Side-chain edits in a minibinder against chorismate mutase

The starting design was a 79-residue minibinder modelled against a chorismate mutase from Eubacteriales. Every structure and outcome here was computed, with predicted complexes judged at their interface, and nothing was measured.

Target sequence: MTAIRGATTVSVNAAEEIANAAAELIDEIMNRNFLDGEDIVAIIFSCTKDLTAAYPAKGAREKSGLNKVPMFCVQEQYVVGAVDKCIRALVLCQKTIKDARHIYLKGAINLRSDLSSE

Starting design: NESAEQVSEDTIQITAAGFTFYVDINEEGGFYAEDGEGELDEQTAHLLRRIRRAVKNKDSESVIMRRVRQLAKAIEAAQ

Two binder helices lay across the target. The first, running through Glu42, Gln43, His46, Leu47, Arg50 and Arg53, faced the target's helical Met30 and Asn31, the loop residues Phe34 and Leu35, and Glu38. The second brought Val63, Arg66, Arg67 and Gln70 against the target's Ala23, Asp27, Asn31, Ser64 and Gly65. Each trial edited the working design, the best found up to that point.

R66E, applied to this binder, yielded about the same predicted binding. Arg66 had rested on the target's Ala23 and formed a salt bridge with Asp27, whereas glutamate held no steady contact. The binder's Val63 also left Gly65, while its Arg67 gained a hydrogen bond to the backbone of the target's Lys63. The salt bridge seemed dispensable, perhaps because Arg67 also paired with Asp27. The edit was not kept.

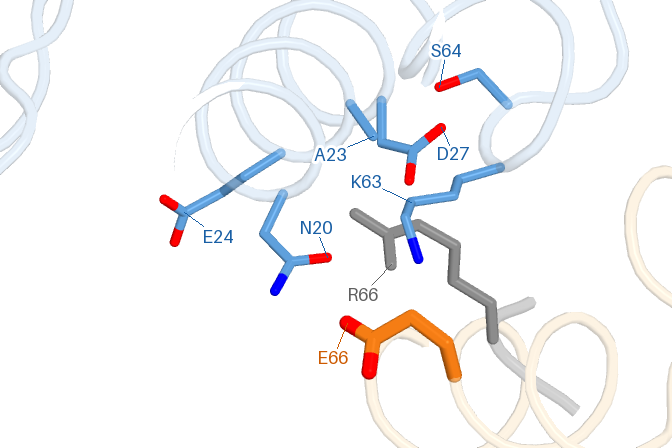
R66E near the target's Ala23 and Asp27, with the old side chain gray, the new one orange and target residues blue. Each close-up shows one of several predicted models, with close polar atoms joined by dashes; the text counts only contacts that most of the models share.

The predicted effect of E42R was that binding became neither stronger nor weaker. Both glutamate and arginine leaned on the target's Phe34, suggesting that their shared hydrocarbon stem mattered more than their opposite charges. Glu42 stayed.

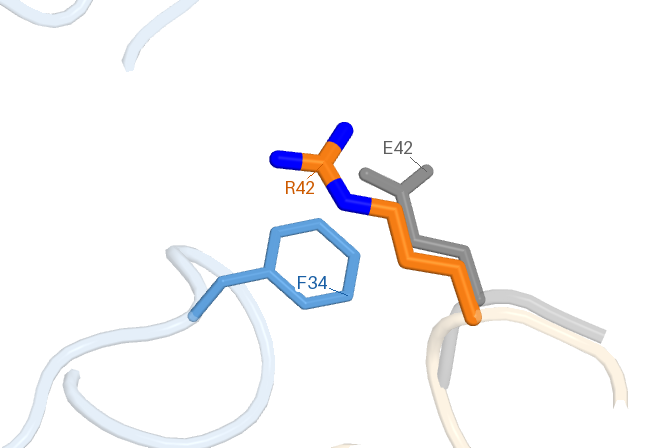
E42R beside the target's Phe34.

With H46F, the complex was predicted to form about as readily. His46 had packed against the target's Asn31, Phe34 and Leu35 and hydrogen-bonded to the Leu35 backbone. Phenylalanine gave up that bond but kept the packing and added Met30, while the binder's Arg53 gained a salt bridge to Asp36. These gains may have offset the loss. Histidine was retained.

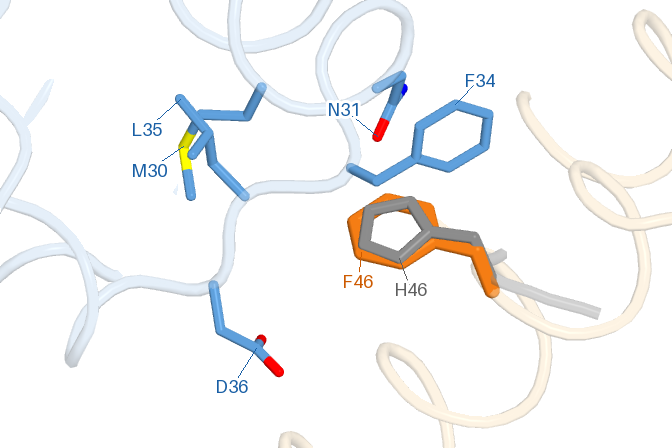
H46F among the target's Met30, Asn31, Phe34 and Leu35.

The computed result of L47A/R50P/Q70E was poorer binding, and it was set aside. All three original residues had touched the target's Asn31, with Arg50 also reaching Met30 and Gln70 reaching Asp27. The variant could not be placed with confidence. Alanine offers less packing surface, proline disrupts helices and glutamate could repel Asp27, but the trial did not separate these effects.

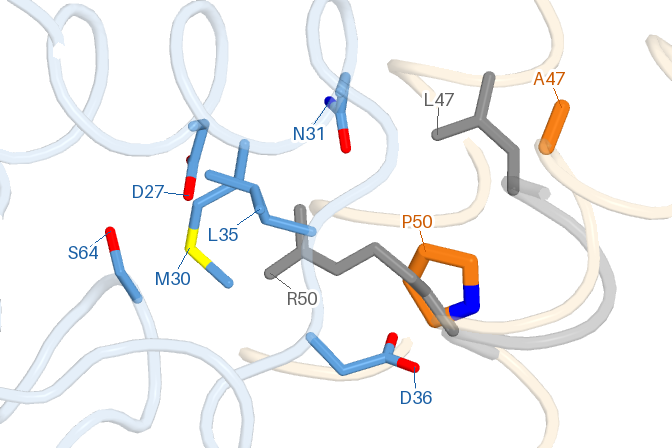
R50P and L47A near the target's Met30 and Asn31, with the variant laid onto the earlier design's pose.

The R50H variant was predicted to bind the target worse and was dropped. Arg50 had lain along the target's Met30 and hydrogen-bonded to Asn31; with histidine, no reliable binding arrangement emerged. The shorter ring probably could not serve both partners.

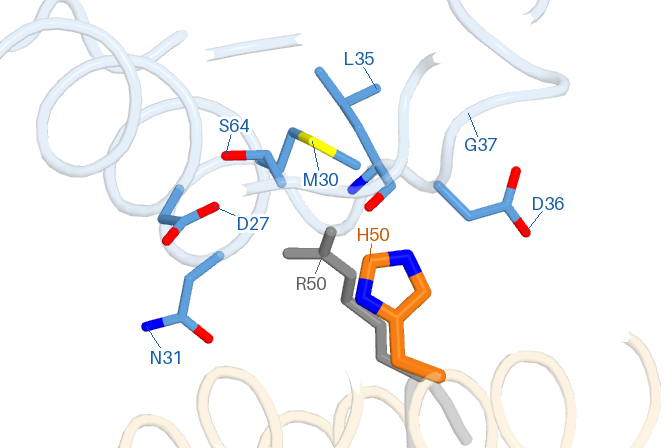
R50H near the target's Met30 and Asn31.

Following D24P, the modelled complex showed essentially unchanged binding. This position lay in the binder's third strand, where neither residue made steady contact with the target. The working design kept Asp24.

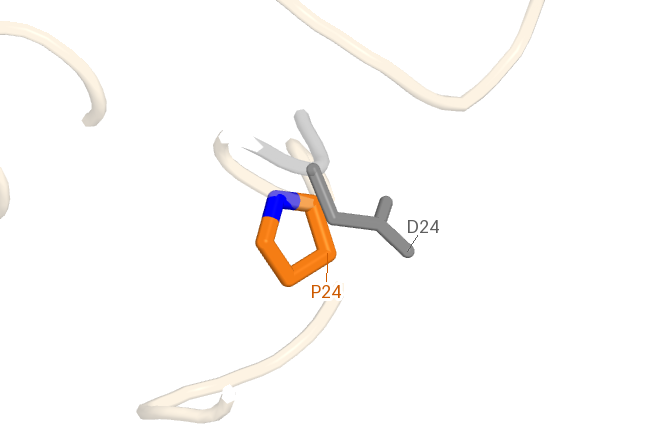
D24P, with no target residue close enough to be drawn.

R50E yielded a looser binder in the prediction and was discarded. Arginine's contacts with the target's Met30 and Asn31 again gave way to an uncertain placement. Glutamate would bring negative charge near the target's Asp27 and Asp36, but since histidine also fared worse, the loss of arginine's reach and hydrogen-bond donors was the more general explanation.

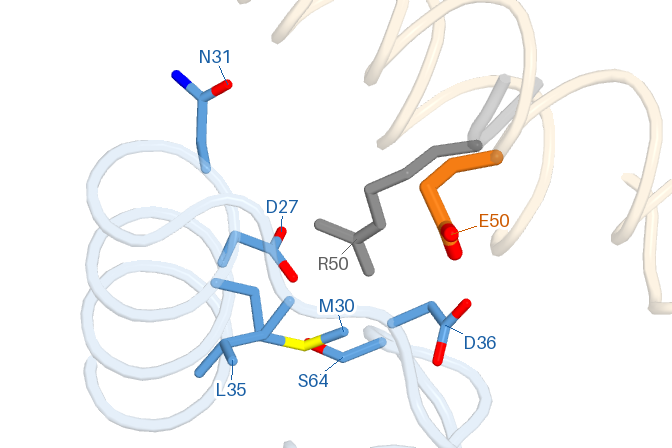
R50E near the target's Asp27, Met30, Asn31 and Asp36.

The predicted effect of R50K/R67L was weaker binding, so neither edit was kept. The model gave no dependable complex. Lysine preserved the charge of Arg50 but lacked its flat guanidinium group, and leucine could reproduce neither Arg67's salt bridge to the target's Asp27 nor its hydrogen bond to the Ser64 backbone. Either edit could have been responsible.

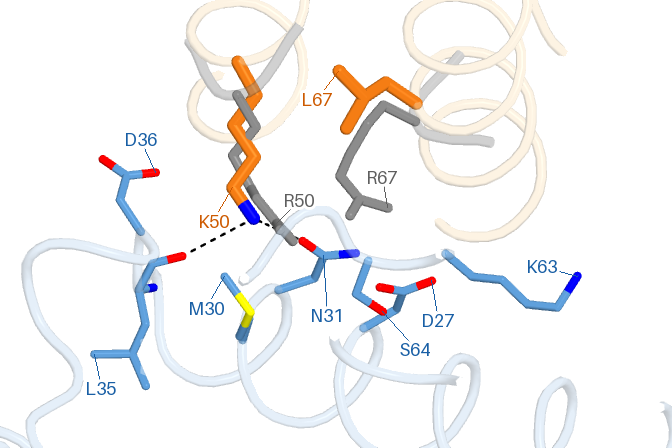
R50K and R67L near the target's Asp27, Met30, Asn31 and Ser64.

With H46Y/L47R/R66Q, the complex was expected to form less readily, and the working design stood. The original residues had touched the target's Asn31, Phe34, Leu35, Ala23 and Asp27; the variant's position was unresolved. Because positions 46 and 66 had tolerated other edits, a charged residue at 47 was a plausible cause, although tyrosine's extra hydroxyl could also have interfered.

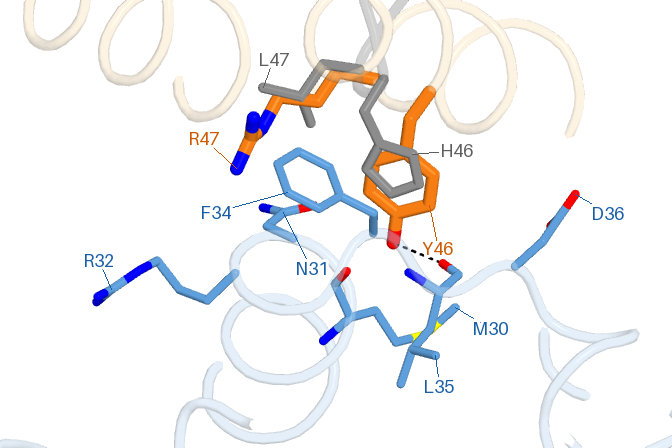
H46Y and L47R near the target's Asn31, Phe34 and Leu35.

For L47I, the computed result was improved binding, and it became the working design. Isoleucine packed against the target's Asn31 as leucine had. Elsewhere, the binder's Arg66 gained packing on the target's Lys63, and Arg67 lost its salt bridge to Asp27. The branch nearer the backbone may have adjusted the fit, but the contacts did not clearly explain the gain.

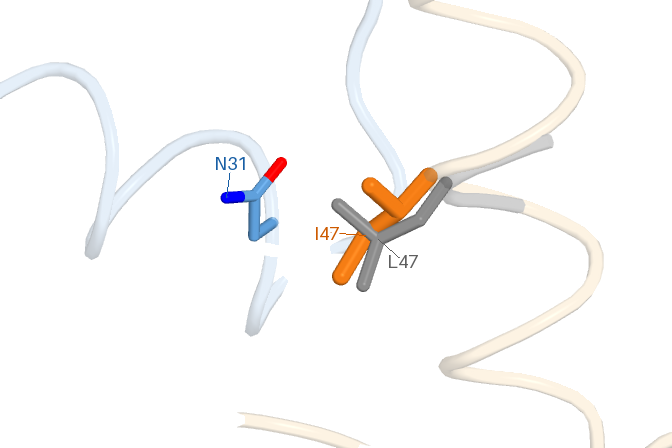
L47I against the target's Asn31.

The D59Q variant was predicted to bind better and was carried forward. Asp59, in the loop between the binder's helices, had made no steady contact. Glutamine hydrogen-bonded to the backbone of the target's Gly65, probably helped by its greater length and an amide that, unlike a carboxylate, can donate a hydrogen bond.

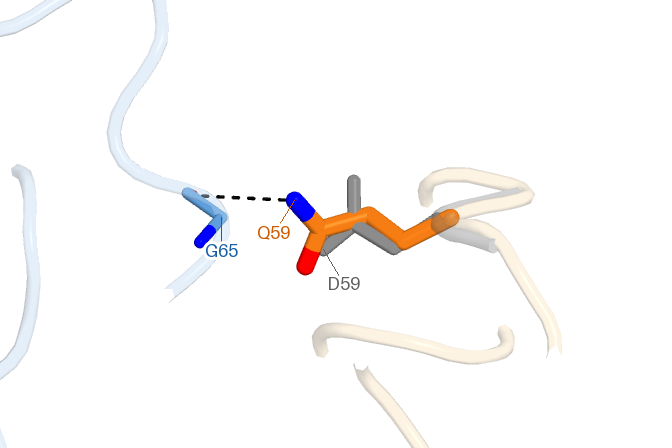
D59Q beside the target's Gly65.

Following Q43M/Q70N, the modelled complex showed improved binding, and both edits joined the working design. Gln43 had hydrogen-bonded to the backbone of the target's Asn31, whereas methionine packed on Asn31 and Arg32. Asn70 kept glutamine's hydrogen bond and packing at Asp27 but no longer bonded to Asn31. Nonpolar packing may have outweighed the lost bonds, though neither edit was tested alone.

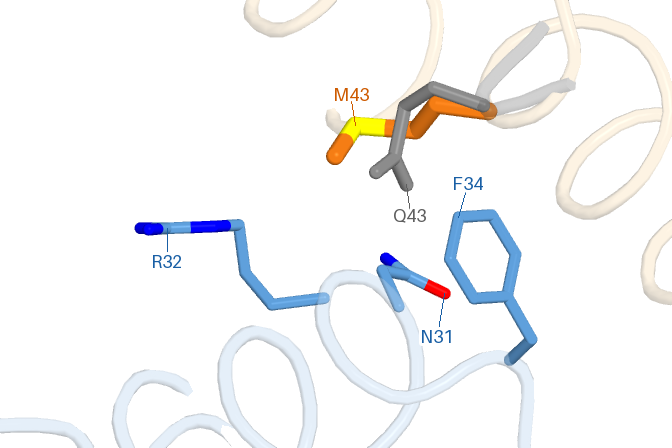
Q43M near the target's Asn31, Arg32 and Phe34.

M43Q/R67T/E76R yielded a much looser binder in the prediction and was rejected. The restored Gln43 only grazed the target's Asn31, Arg32 and Phe34, and the short Thr67 lost arginine's hydrogen bond to the Ser64 backbone. Position 76 had no steady contact before or after. Giving up contacts on both helices at once probably accounted for the large loss.

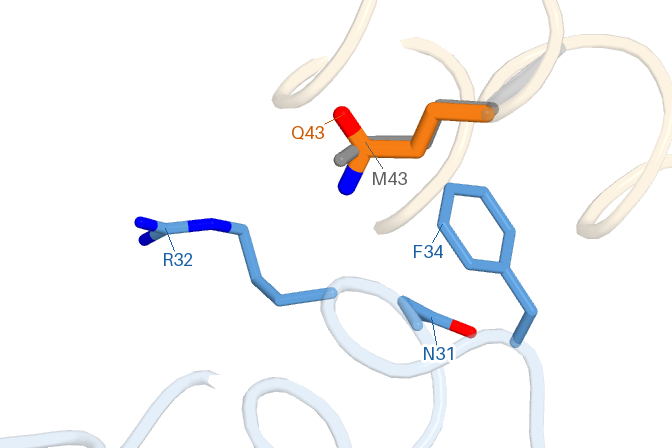
M43Q near the target's Asn31, Arg32 and Phe34.

The expected effect of R53W/Q59K/R66F was far weaker binding, and none of the edits was kept. Trp53 lost arginine's salt bridge to the target's Glu38. Lys59 merely brushed Gly65 and Asn67, without glutamine's backbone bond. Phe66 packed on Ala23, Asp27 and Ser64 in place of a salt bridge to Asp27 and packing on Lys63. The binder's Arg50 gained a bridge to Asp27, apparently too little to offset the combined losses.

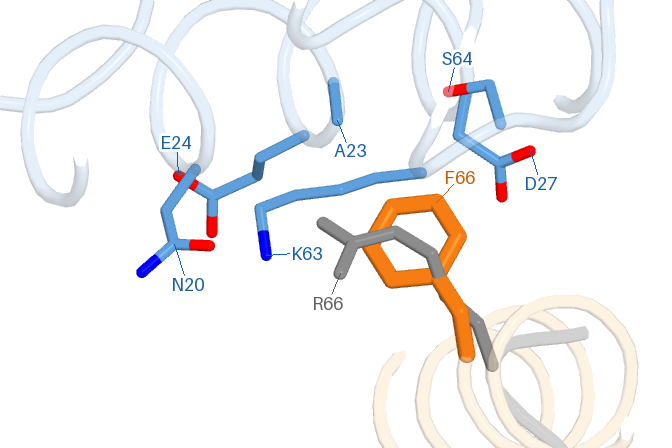
R66F near the target's Ala23, Asp27 and Ser64.

With G29N/N57D/S62A, the complex was predicted to form more readily, and all three edits were adopted. They lay in a binder loop, the first helix and the second helix respectively, and none touched the target steadily before or after. The binder's Gln59, however, gained packing on the target's Gly65. The edits at 57 and 62 flanked its loop and may have settled it, but any such effect was indirect and could not be assigned to one edit.

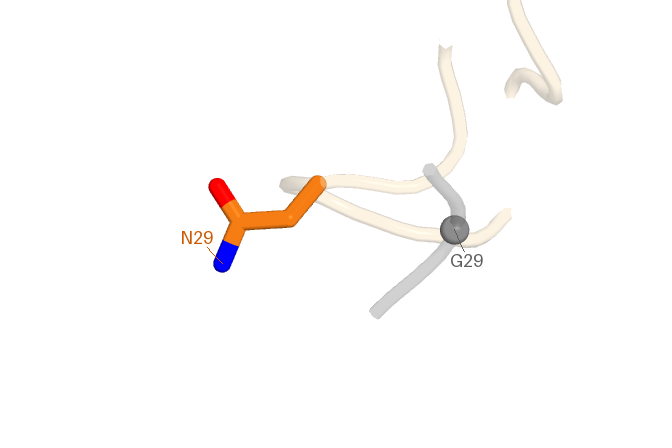
G29N, with the old binder laid onto the new pose and no target residue close enough to be drawn.

The computed result of Q59V was poorer binding, so glutamine stayed. Valine lost both the hydrogen bond and the packing at the target's Gly65. Together with aspartate and lysine, it suggested that this position was best served by glutamine's combination of reach and a neutral amide.

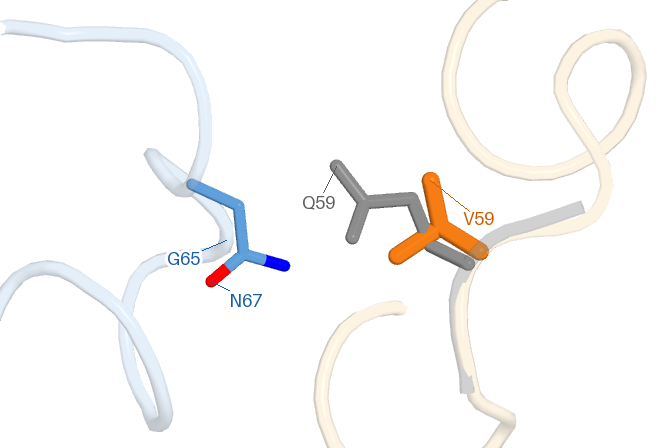
Q59V near the target's Gly65 and Asn67.

The best design overall carried G29N/Q43M/L47I/N57D/D59Q/S62A/Q70N. Its interface was modelled with confidence, and its predicted binding was far better than that of the starting design.

Final design: NESAEQVSEDTIQITAAGFTFYVDINEENGFYAEDGEGELDEMTAHILRRIRRAVKDKQSEAVIMRRVRNLAKAIEAAQ

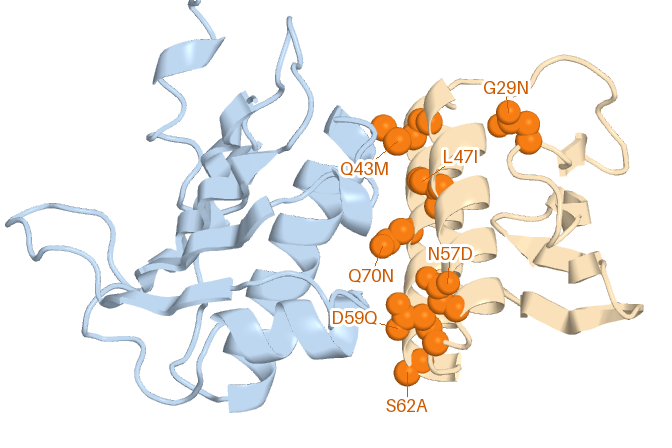
The whole final complex, with the target pale blue, the binder pale orange and side chains that differ from the start shown as orange spheres.

Against this target, the predictions favored a binder whose first helix surrounded the target's Asn31. Binder position 50 called for arginine, packing on Met30 and hydrogen-bonding to Asn31; every variant that replaced it fared worse. Isoleucine suited position 47, methionine at 43 featured in an improved pair, and position 46 accepted histidine or phenylalanine against Phe34 and Leu35. Beyond that helix, the predictions favored glutamine at 59 for the target's Gly65 backbone and, less directly, arginine at 67 for the Ser64 backbone and a neutral amide at 70 for Asp27. Positions 42 and 66 tolerated charge reversal in the starting design. The predictions argued against replacing Arg50, putting a short side chain at 59, or removing several interface contacts at once.